Target, an MFS transporter from Actinomycetes (possibly a single domain of it): MHWPAPVMVLDPSASTGPVLVTVEYRVPADHADAFTDAMEAVGRSRLRTGALRWDLFRDGSQPDTYLEVFAVAPWEEHERQHSGRLTGYDRSAEEKARSLLDPGHPFKVSHYLPARRNSG

Starting antibody Fv, heavy and light variable domains: VH: EVQLVESGGGVVQPGGSLRLSCVASGFTVSKHHMNWVRQAPGKGLEWVAFVSQGGGKKYYAESVRGRFTISRDDSKNTVFLQMDSLRPEDTAIYYCAKEQYLLYPATLYALIYHWGQGTLVTVSS VL: QSALTQPASVSGSPGQSITISCTGTTSDVGGFDYVSWYQQHPGKAPKAIIFDVSQRLSGISNRFSGSKFGNTASLTISGLQAEDEADYYCAAALDDYTWLFGGGTKVTVL

A model of the two together, with the target as the first chain:
């Protein structure tokens, strides 16, 4: 079971910048290499479907904890050669990575907006 | 609230032309991808055309390619569908539609969420 | 521009459960992983009810549920009520920013 973040409705009329997404994963040590490999496909999926950048980090203090970080701006017309919408490959990549998590620790998603608000 | 109001429908002969307009309020058209979707009487929904937020990408259903042109006038918050070489099978209610972006939880979705009331185009033989 | 395949009609009695199928080809598998569902009452524009196969939009009764297996997505309406009588469409967003709709299913409440 996972703890999904609430649905965030993206409104380009109100924002001056992208939304930063973080996903915290707990991964058993014997799944670490497989998880990292699976997350490379997840990262490619994020970038193709609207992310501006993507990174995966390991917590320096908690060796079984990983942080995925990416920013999305779906309202912008992009010059990317491979931009598009989600496919079954994207779903398969996410499911593979999630199958490797510690089942007792659901992944945790956070959404961050640009710190500065629009001027009034 | 988001509103889309289509106009320009009517009755035309085969081979004729019509220009549909979609005036938007409650959001800024220039920041969104926009679509036309049609529904023939008693039939299902058929996607017709797409124009990207910047206008640089336009896509058409194969059934209308070469005959229909989607365009936008962002200064008037309006989207158009120019329909040329009309055929009886183009008879339908034409809806203007806006995509909504959803982030859930880490996956980015597009959904056709806002629809106008439609404008009827009848191509009589 | 093939439509996704739906049954033309499905009927049920009040209180029963019904299921509407939406089937594509193997080449459409990607689109079916992100299926949305729309309800349309006569004379009205379509209304989105489910996205991402199974996620209900705000205000949609939990009597509506969605699932997918292979190339077939399904919408189930439990506890069927008179107001559920409408047309229902599945839809998939395709990689090239286009959309594919099913042919629609008329639900009749007996």
């Amino acid at each position: 079971m996972h703890w999904p973040a609430p649905v965030m409705v993206l409104d380009p009329s109100a924002s001056t910048g992208p939304v930063l997404v973080t996903v915290e994963y707990r991964v058993p040590a014997d799944h670490a290499d497989a998880f990292t490999d699976a997350m490379e496909a997840v990262g490619r999926s994020r970038l193709r479907t609207g992310a501006l950048r993507w990174d995966l980090f390991r917590d320096g203090s908690q060796p079984d904890t990983y942080l995925e970080v990416f920013a999305v701006a779906p309202w912008e017309e992009h010059e990317r050669q491979h931009s598009g919408r989600l496919t079954g490959y994207d779903r398969s990549a996410e499911e593979k990575a999630r199958s490797l998590l510690d089942p007792g620790h659901p992944f945790k998603v956070s959404h961050y907006l640009p710190a500065r608000r629009n001027s009034g | 609230e988001v509103q889309l109001v289509e106009s320009g429908g009517g009755v035309v002969q085969p081979g004729g032309s019509l220009r549909l307009s979609c005036v938007a309020s409650g959001f800024t058209v220039s920041k969104h991808h926009m679509n036309w979707v049609r529904q023939a009487p008693g039939k299902g929904l058929e996607w017709v055309a797409f124009v990207s937020q910047g206008g640089g990408k336009k896509y058409y259903a194969e059934s209308v390619r070469g005959r229909f042109t989607i365009s936008r006038d962002d200064s008037k918050n309006t989207v158009f569908l120019q329909m040329d070489s009309l055929r009886p099978e183009d008879t339908a209610i034409y809806y203007c539609a806006k995509e909504q972006y959803l982030l859930y939880p880490a996956t980015l979705y597009a959904l056709i969420y806002h629809w106008g009331q439609g404008t009827l185009v009848t191509v009589s033989s | 521009q093939s439509a996704l395949t739906q049954p033309a009609s499905v009927s049920g009695s009040p209180g029963q459960s019904i299921t509407i199928s939406c089937t594509g080809t193997t080449s459409d598998v990607g689109g079916f992983d992100y299926v949305s569902w729309y309800q349309q009452h006569p004379g009205k524009a379509p209304k989105a009810i489910i996205f991402d196969v199974s996620q209900r939009l705000s205000g949609i009764s939990n009597r509506f549920s969605g699932s997918k297996f292979g190339n077939t997505a399904s919408l189930t309406i439990s506890g069927l009520q008179a107001e559920d009588e409408a047309d229902y469409y599945c839809a998939a967003a395709l990689d090239d920013y286009t959309w594919l709709f099913g042919g629609g299913t008329k639900v009749t409440v007996l």

The site spanned the target's N-terminal stretch from M1 to A14, a strand surface including V21, F70 and H111, and a loop and helix running from H82 to E94. Antibody residues are labelled heavy or light and numbered sequentially along each chain; all other residues are the target's. Every structure and binding effect described here was computed, and none was measured at the bench.

The first mutant, heavy Y101N in CDR-H3, underperformed the starting design by a wide margin in silico. The tyrosine had rested against L10 and P74 and shared a backbone hydrogen bond with L10. With asparagine, the complex could not be modelled reliably, so the contacts offered no firm explanation.

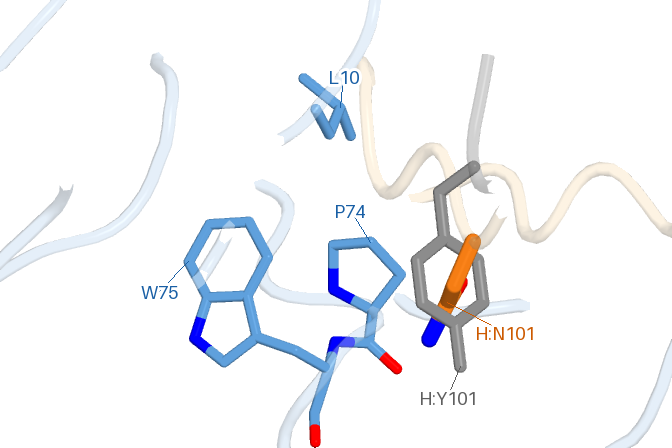
Heavy Y101N, laid onto the earlier pose near L10, P74 and W75, with the old side chain gray, the new one orange and target residues blue. The close-ups each come from a single predicted structure, whose polar contacts are dashed; the discussion ignores those that don't recur across predictions.

Heavy H32Y, in CDR-H1, was predicted to be advantageous. Both rings lay against P12, and neighbouring heavy K31 gained contact with W75. The larger ring may have made a better partner for proline, which often stacks on aromatic faces. This mutant became the best design so far.

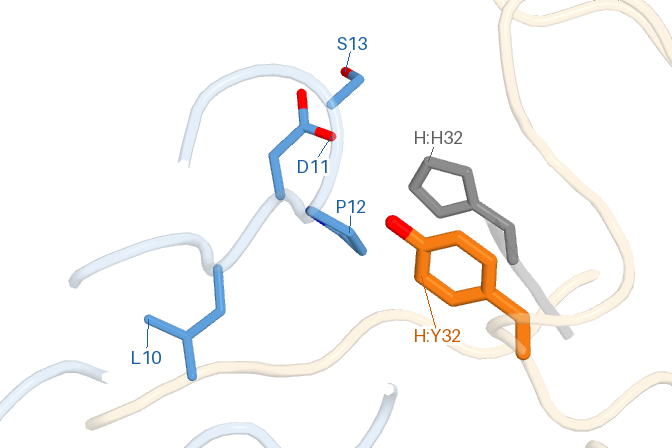
Heavy H32Y beside target L10, D11, P12 and S13.

With heavy T107H, the mutant underperformed the best design so far in silico. Histidine kept threonine's contact with L86 and hydrogen bond to E94, and also leaned on E94. However, the pose moved, separating heavy A106 from R46 and V109, and light D33 from G88. The ring probably needed more room than this part of CDR-H3 offered.

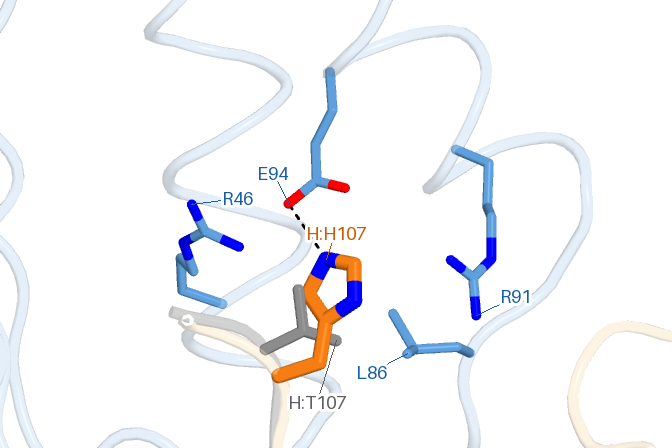
Heavy T107H among target R46, L86, R91 and E94.

Heavy P105G outperformed the best design so far in silico and was carried forward. Glycine gave up proline's contact with V109 but retained the backbone hydrogen bond to H111. Heavy A106 left R46 and V109 for W3 and F70, heavy T107 formed a hydrogen bond with W3, and heavy Y104 lost P6. Releasing proline's backbone constraint may have let the loop tip settle against the target's aromatic residues.

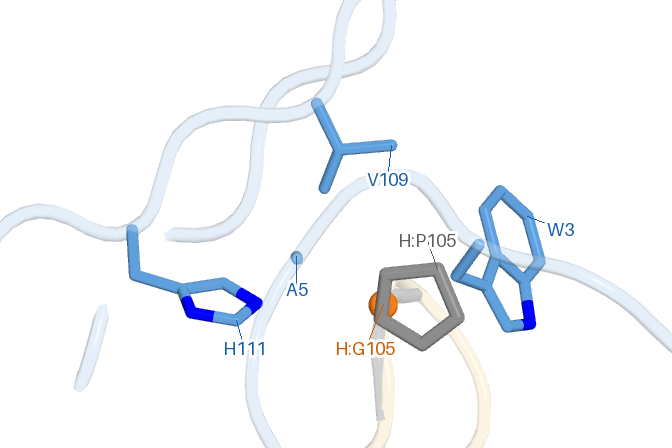
Heavy P105G with target W3, A5, V109 and H111.

The prediction for heavy Y109D was that it would be damaging. Tyrosine had covered L86, whereas aspartate made no lasting contact with the target. A short, charged side chain is a poor partner for leucine, and a new hydrogen bond from light Y34 to the L86 backbone apparently did not compensate.

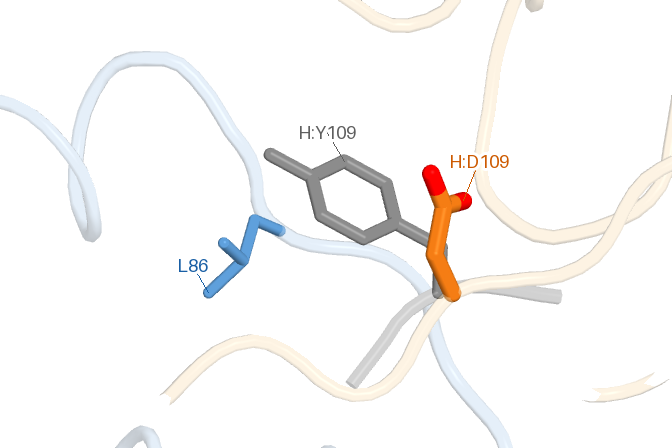
Heavy Y109D next to target L86.

Heavy A106W was predicted to be severely damaging. Alanine's methyl group had nestled against W3 and F70, while the tryptophan mutant yielded no dependable pose. The indole may have been too bulky, although no reliable contacts were available to confirm this.

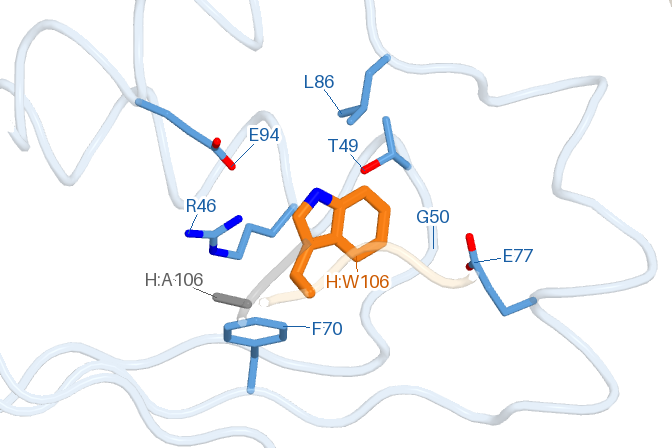
Heavy A106W amid target R46, T49, G50, F70, E77, L86 and E94.

The next mutant combined heavy H33E with heavy Y101H and outperformed the best design so far in silico. Heavy H33 had only grazed S83; glutamate lay against H82 and hydrogen-bonded to it, a natural pairing of carboxylate and imidazole. Heavy H101 surrendered tyrosine's hold on L10 and P74 and merely brushed the target. As the pose shifted, heavy Y32 gained a hydrogen bond to D11, and heavy K31 moved from P12 and W75 to S13.

Neither edit was tested alone, so the credit could not be divided, but the old contacts of heavy Y101 were evidently dispensable in this combination. Both edits were carried forward.

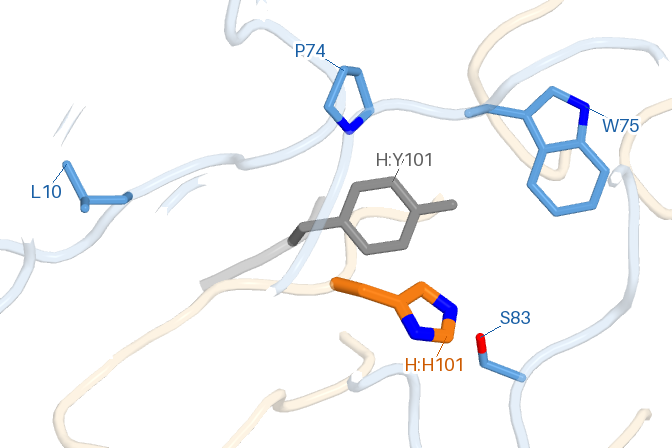
Heavy Y101H near target L10, P74, W75 and S83.

Light Y34L, in CDR-L1, underperformed the new best design markedly in silico. Tyrosine had lain across L86, T87 and R91 and hydrogen-bonded to the backbones of T87 and R91. Leucine preserved the contacts with L86 and T87 but lost R91 and both hydrogen bonds, suggesting that hydrophobic contact alone was insufficient here.

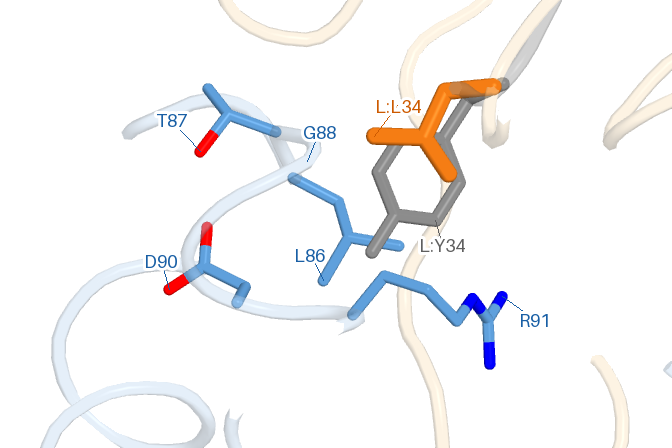
Light Y34L against target L86, T87, G88, D90 and R91.

For heavy T107R, the predicted effect was strongly damaging. Threonine had sat against L86. Arginine instead formed a salt bridge with E94, but brought its positive charge close to R91 and R98, while heavy L103 lost its backbone hydrogen bond with L10. Repulsion may have compounded the crowding suspected with histidine: both larger residues reached E94 without benefit.

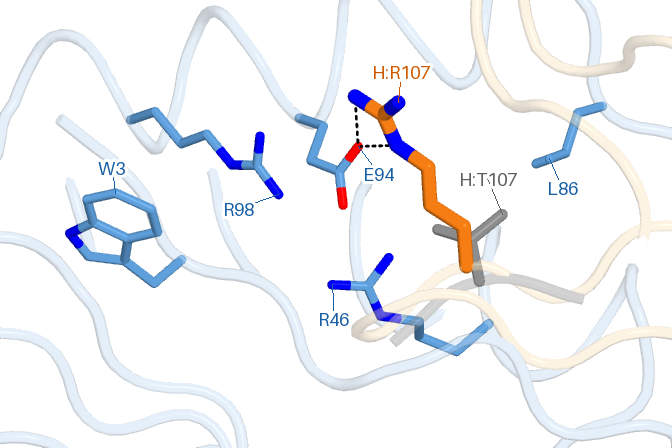
Heavy T107R with target W3, R46, L86, E94 and R98.

Together, light Y34R and light Y97R underperformed the best design so far by a large margin in silico. Light R34 only skimmed L86, losing tyrosine's hydrogen bonds. In CDR-L3, light Y97 had touched H82, whereas its replacement sat near the similarly charged R85. The pose shifted, and heavy E33 and heavy F50 also left H82. Lost ring contacts and charge repulsion could both have contributed.

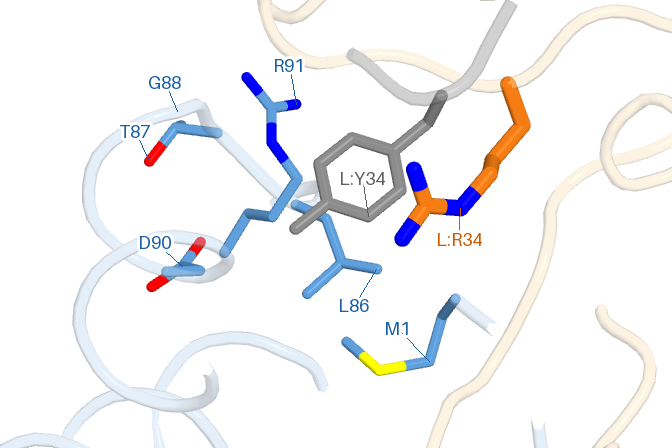
Light Y34R beside target M1, L86, T87, G88, D90 and R91.

Heavy G105P, restoring the original residue, was predicted to be highly damaging. Proline regained V109 and kept the backbone hydrogen bond to H111, yet the pose changed and heavy E33 and heavy F50 lost H82. Glycine was thus favored in two backgrounds, probably because backbone freedom mattered more than the V109 contact.

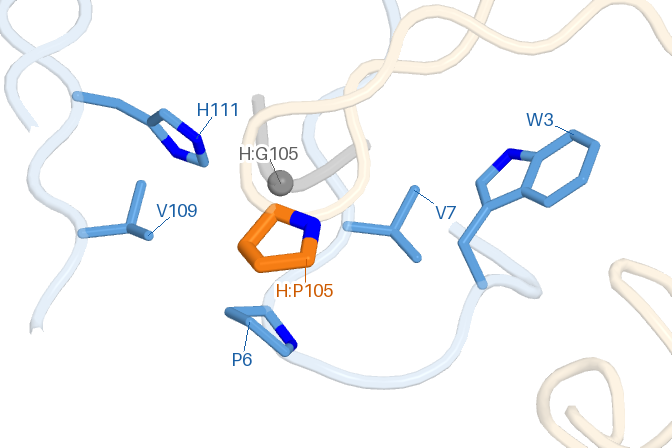
Heavy G105P near target W3, P6, V7, V109 and H111.

Light Y34K underperformed in silico. Lysine made only glancing contact with L86 and T87, and the heavy-chain contacts with H82 disappeared. Light F32 reached R91 and light D95 reached T87, but these gains seemingly could not replace tyrosine's broad ring and hydrogen bonds.

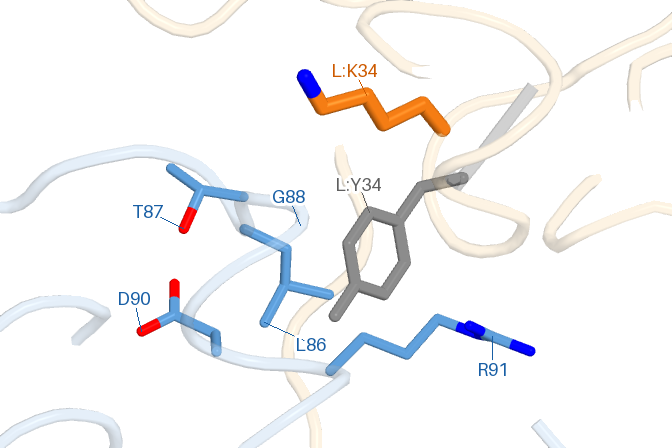
Light Y34K with target L86, T87, G88, D90 and R91.

Light Y34N was predicted to be damaging as well. Asparagine can form hydrogen bonds, but was probably too short to reproduce tyrosine's, and it scarcely reached R91. The contacts did not explain why asparagine and lysine cost less than leucine, which retained more packing.

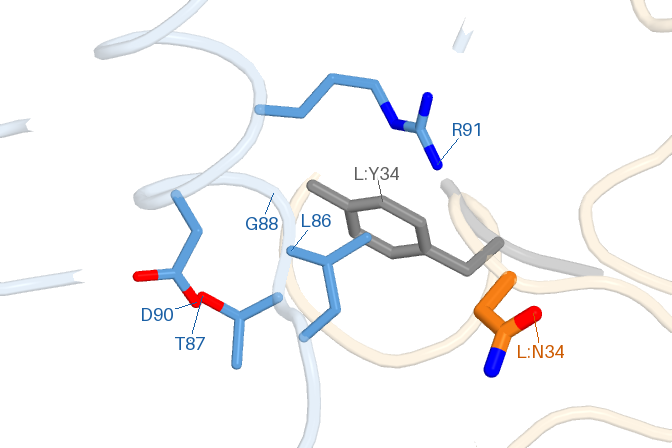
Light Y34N alongside target L86, T87, G88, D90 and R91.

A mutant pairing heavy A106Y with light Y34F heavily underperformed the best design so far in silico. Heavy Y106 kept alanine's contacts with W3 and F70, extended to M1, V23, E94 and F107, and exchanged a backbone hydrogen bond to R46 for a hydrogen bond to R98. Light F34, lacking the hydroxyl, held L86 and T87 but lost R91 and its hydrogen bonds. Heavy E33 and heavy F50 again left H82. Either edit might have been responsible, and the wider contacts did not rescue the pair.

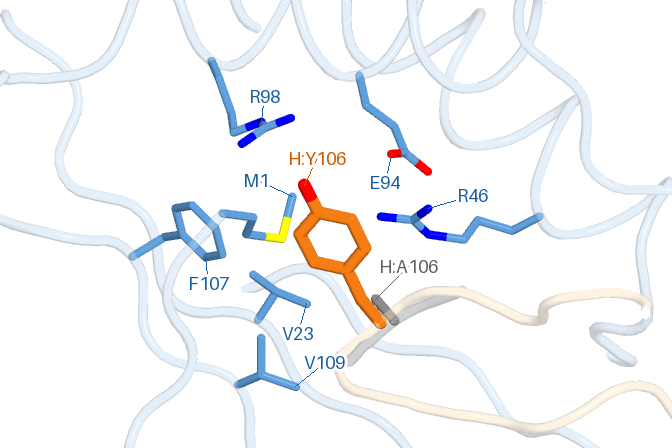
Heavy A106Y among target M1, V23, R46, E94, R98, F107 and V109.

Light D33A with light D95S was predicted to be damaging. Light D33 had lain against G88 and R91, whereas alanine touched L86 instead. Light D95 had made a backbone hydrogen bond to R85, which serine only brushed, and heavy E33 lost its hydrogen bond to H82. Removing negative charge near two target arginines was a plausible cause, although neither aspartate had formed a salt bridge and their effects were not separated.

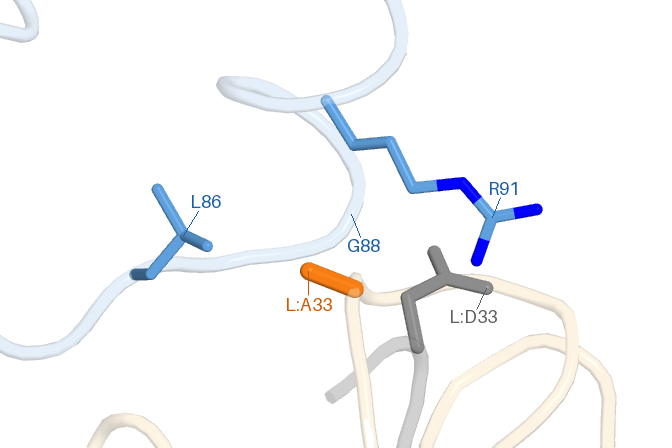
Light D33A near target L86, G88 and R91.

The best design overall carried heavy H32Y, H33E, Y101H and P105G, with the light chain unchanged. It far outperformed the starting design in silico, and its interface was modelled with confidence.

Final sequence: VH: EVQLVESGGGVVQPGGSLRLSCVASGFTVSKYEMNWVRQAPGKGLEWVAFVSQGGGKKYYAESVRGRFTISRDDSKNTVFLQMDSLRPEDTAIYYCAKEQHLLYGATLYALIYHWGQGTLVTVSS VL: QSALTQPASVSGSPGQSITISCTGTTSDVGGFDYVSWYQQHPGKAPKAIIFDVSQRLSGISNRFSGSKFGNTASLTISGLQAEDEADYYCAAALDDYTWLFGGGTKVTVL

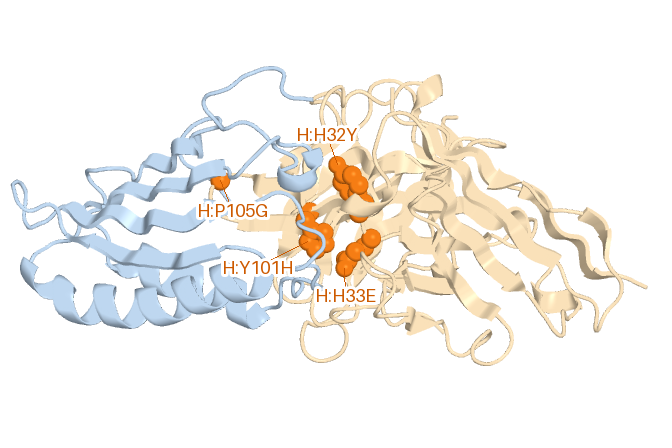
The whole final complex, with the target pale blue, the antibody pale orange and side chains that differ from the start as orange spheres.

For this target, the predictions favored a compact, flexible CDR-H3 tip: glycine at heavy 105, with its backbone bonded to H111, alanine at heavy 106 against W3 and F70, and threonine at heavy 107 beside L86. Hydrophobic surface flanked that tip, with heavy L103 on L10 and V21 and heavy Y109 on L86. Tyrosine was preferred at heavy 32, near D11, and especially at light 34, where it combined packing with hydrogen bonds to the target backbone. Glutamate at heavy 33, facing H82, was favored as a pair with histidine at heavy 101. Heavy E99 kept its salt bridge with R85, and the aspartates at light 33 and 95 were better retained than removed together.

The predictions disfavored proline at heavy 105, bulky residues at heavy 106 or 107, asparagine at heavy 101, aspartate at heavy 109, every tested replacement of light Y34, and added positive charge near target R85, R91 and R98.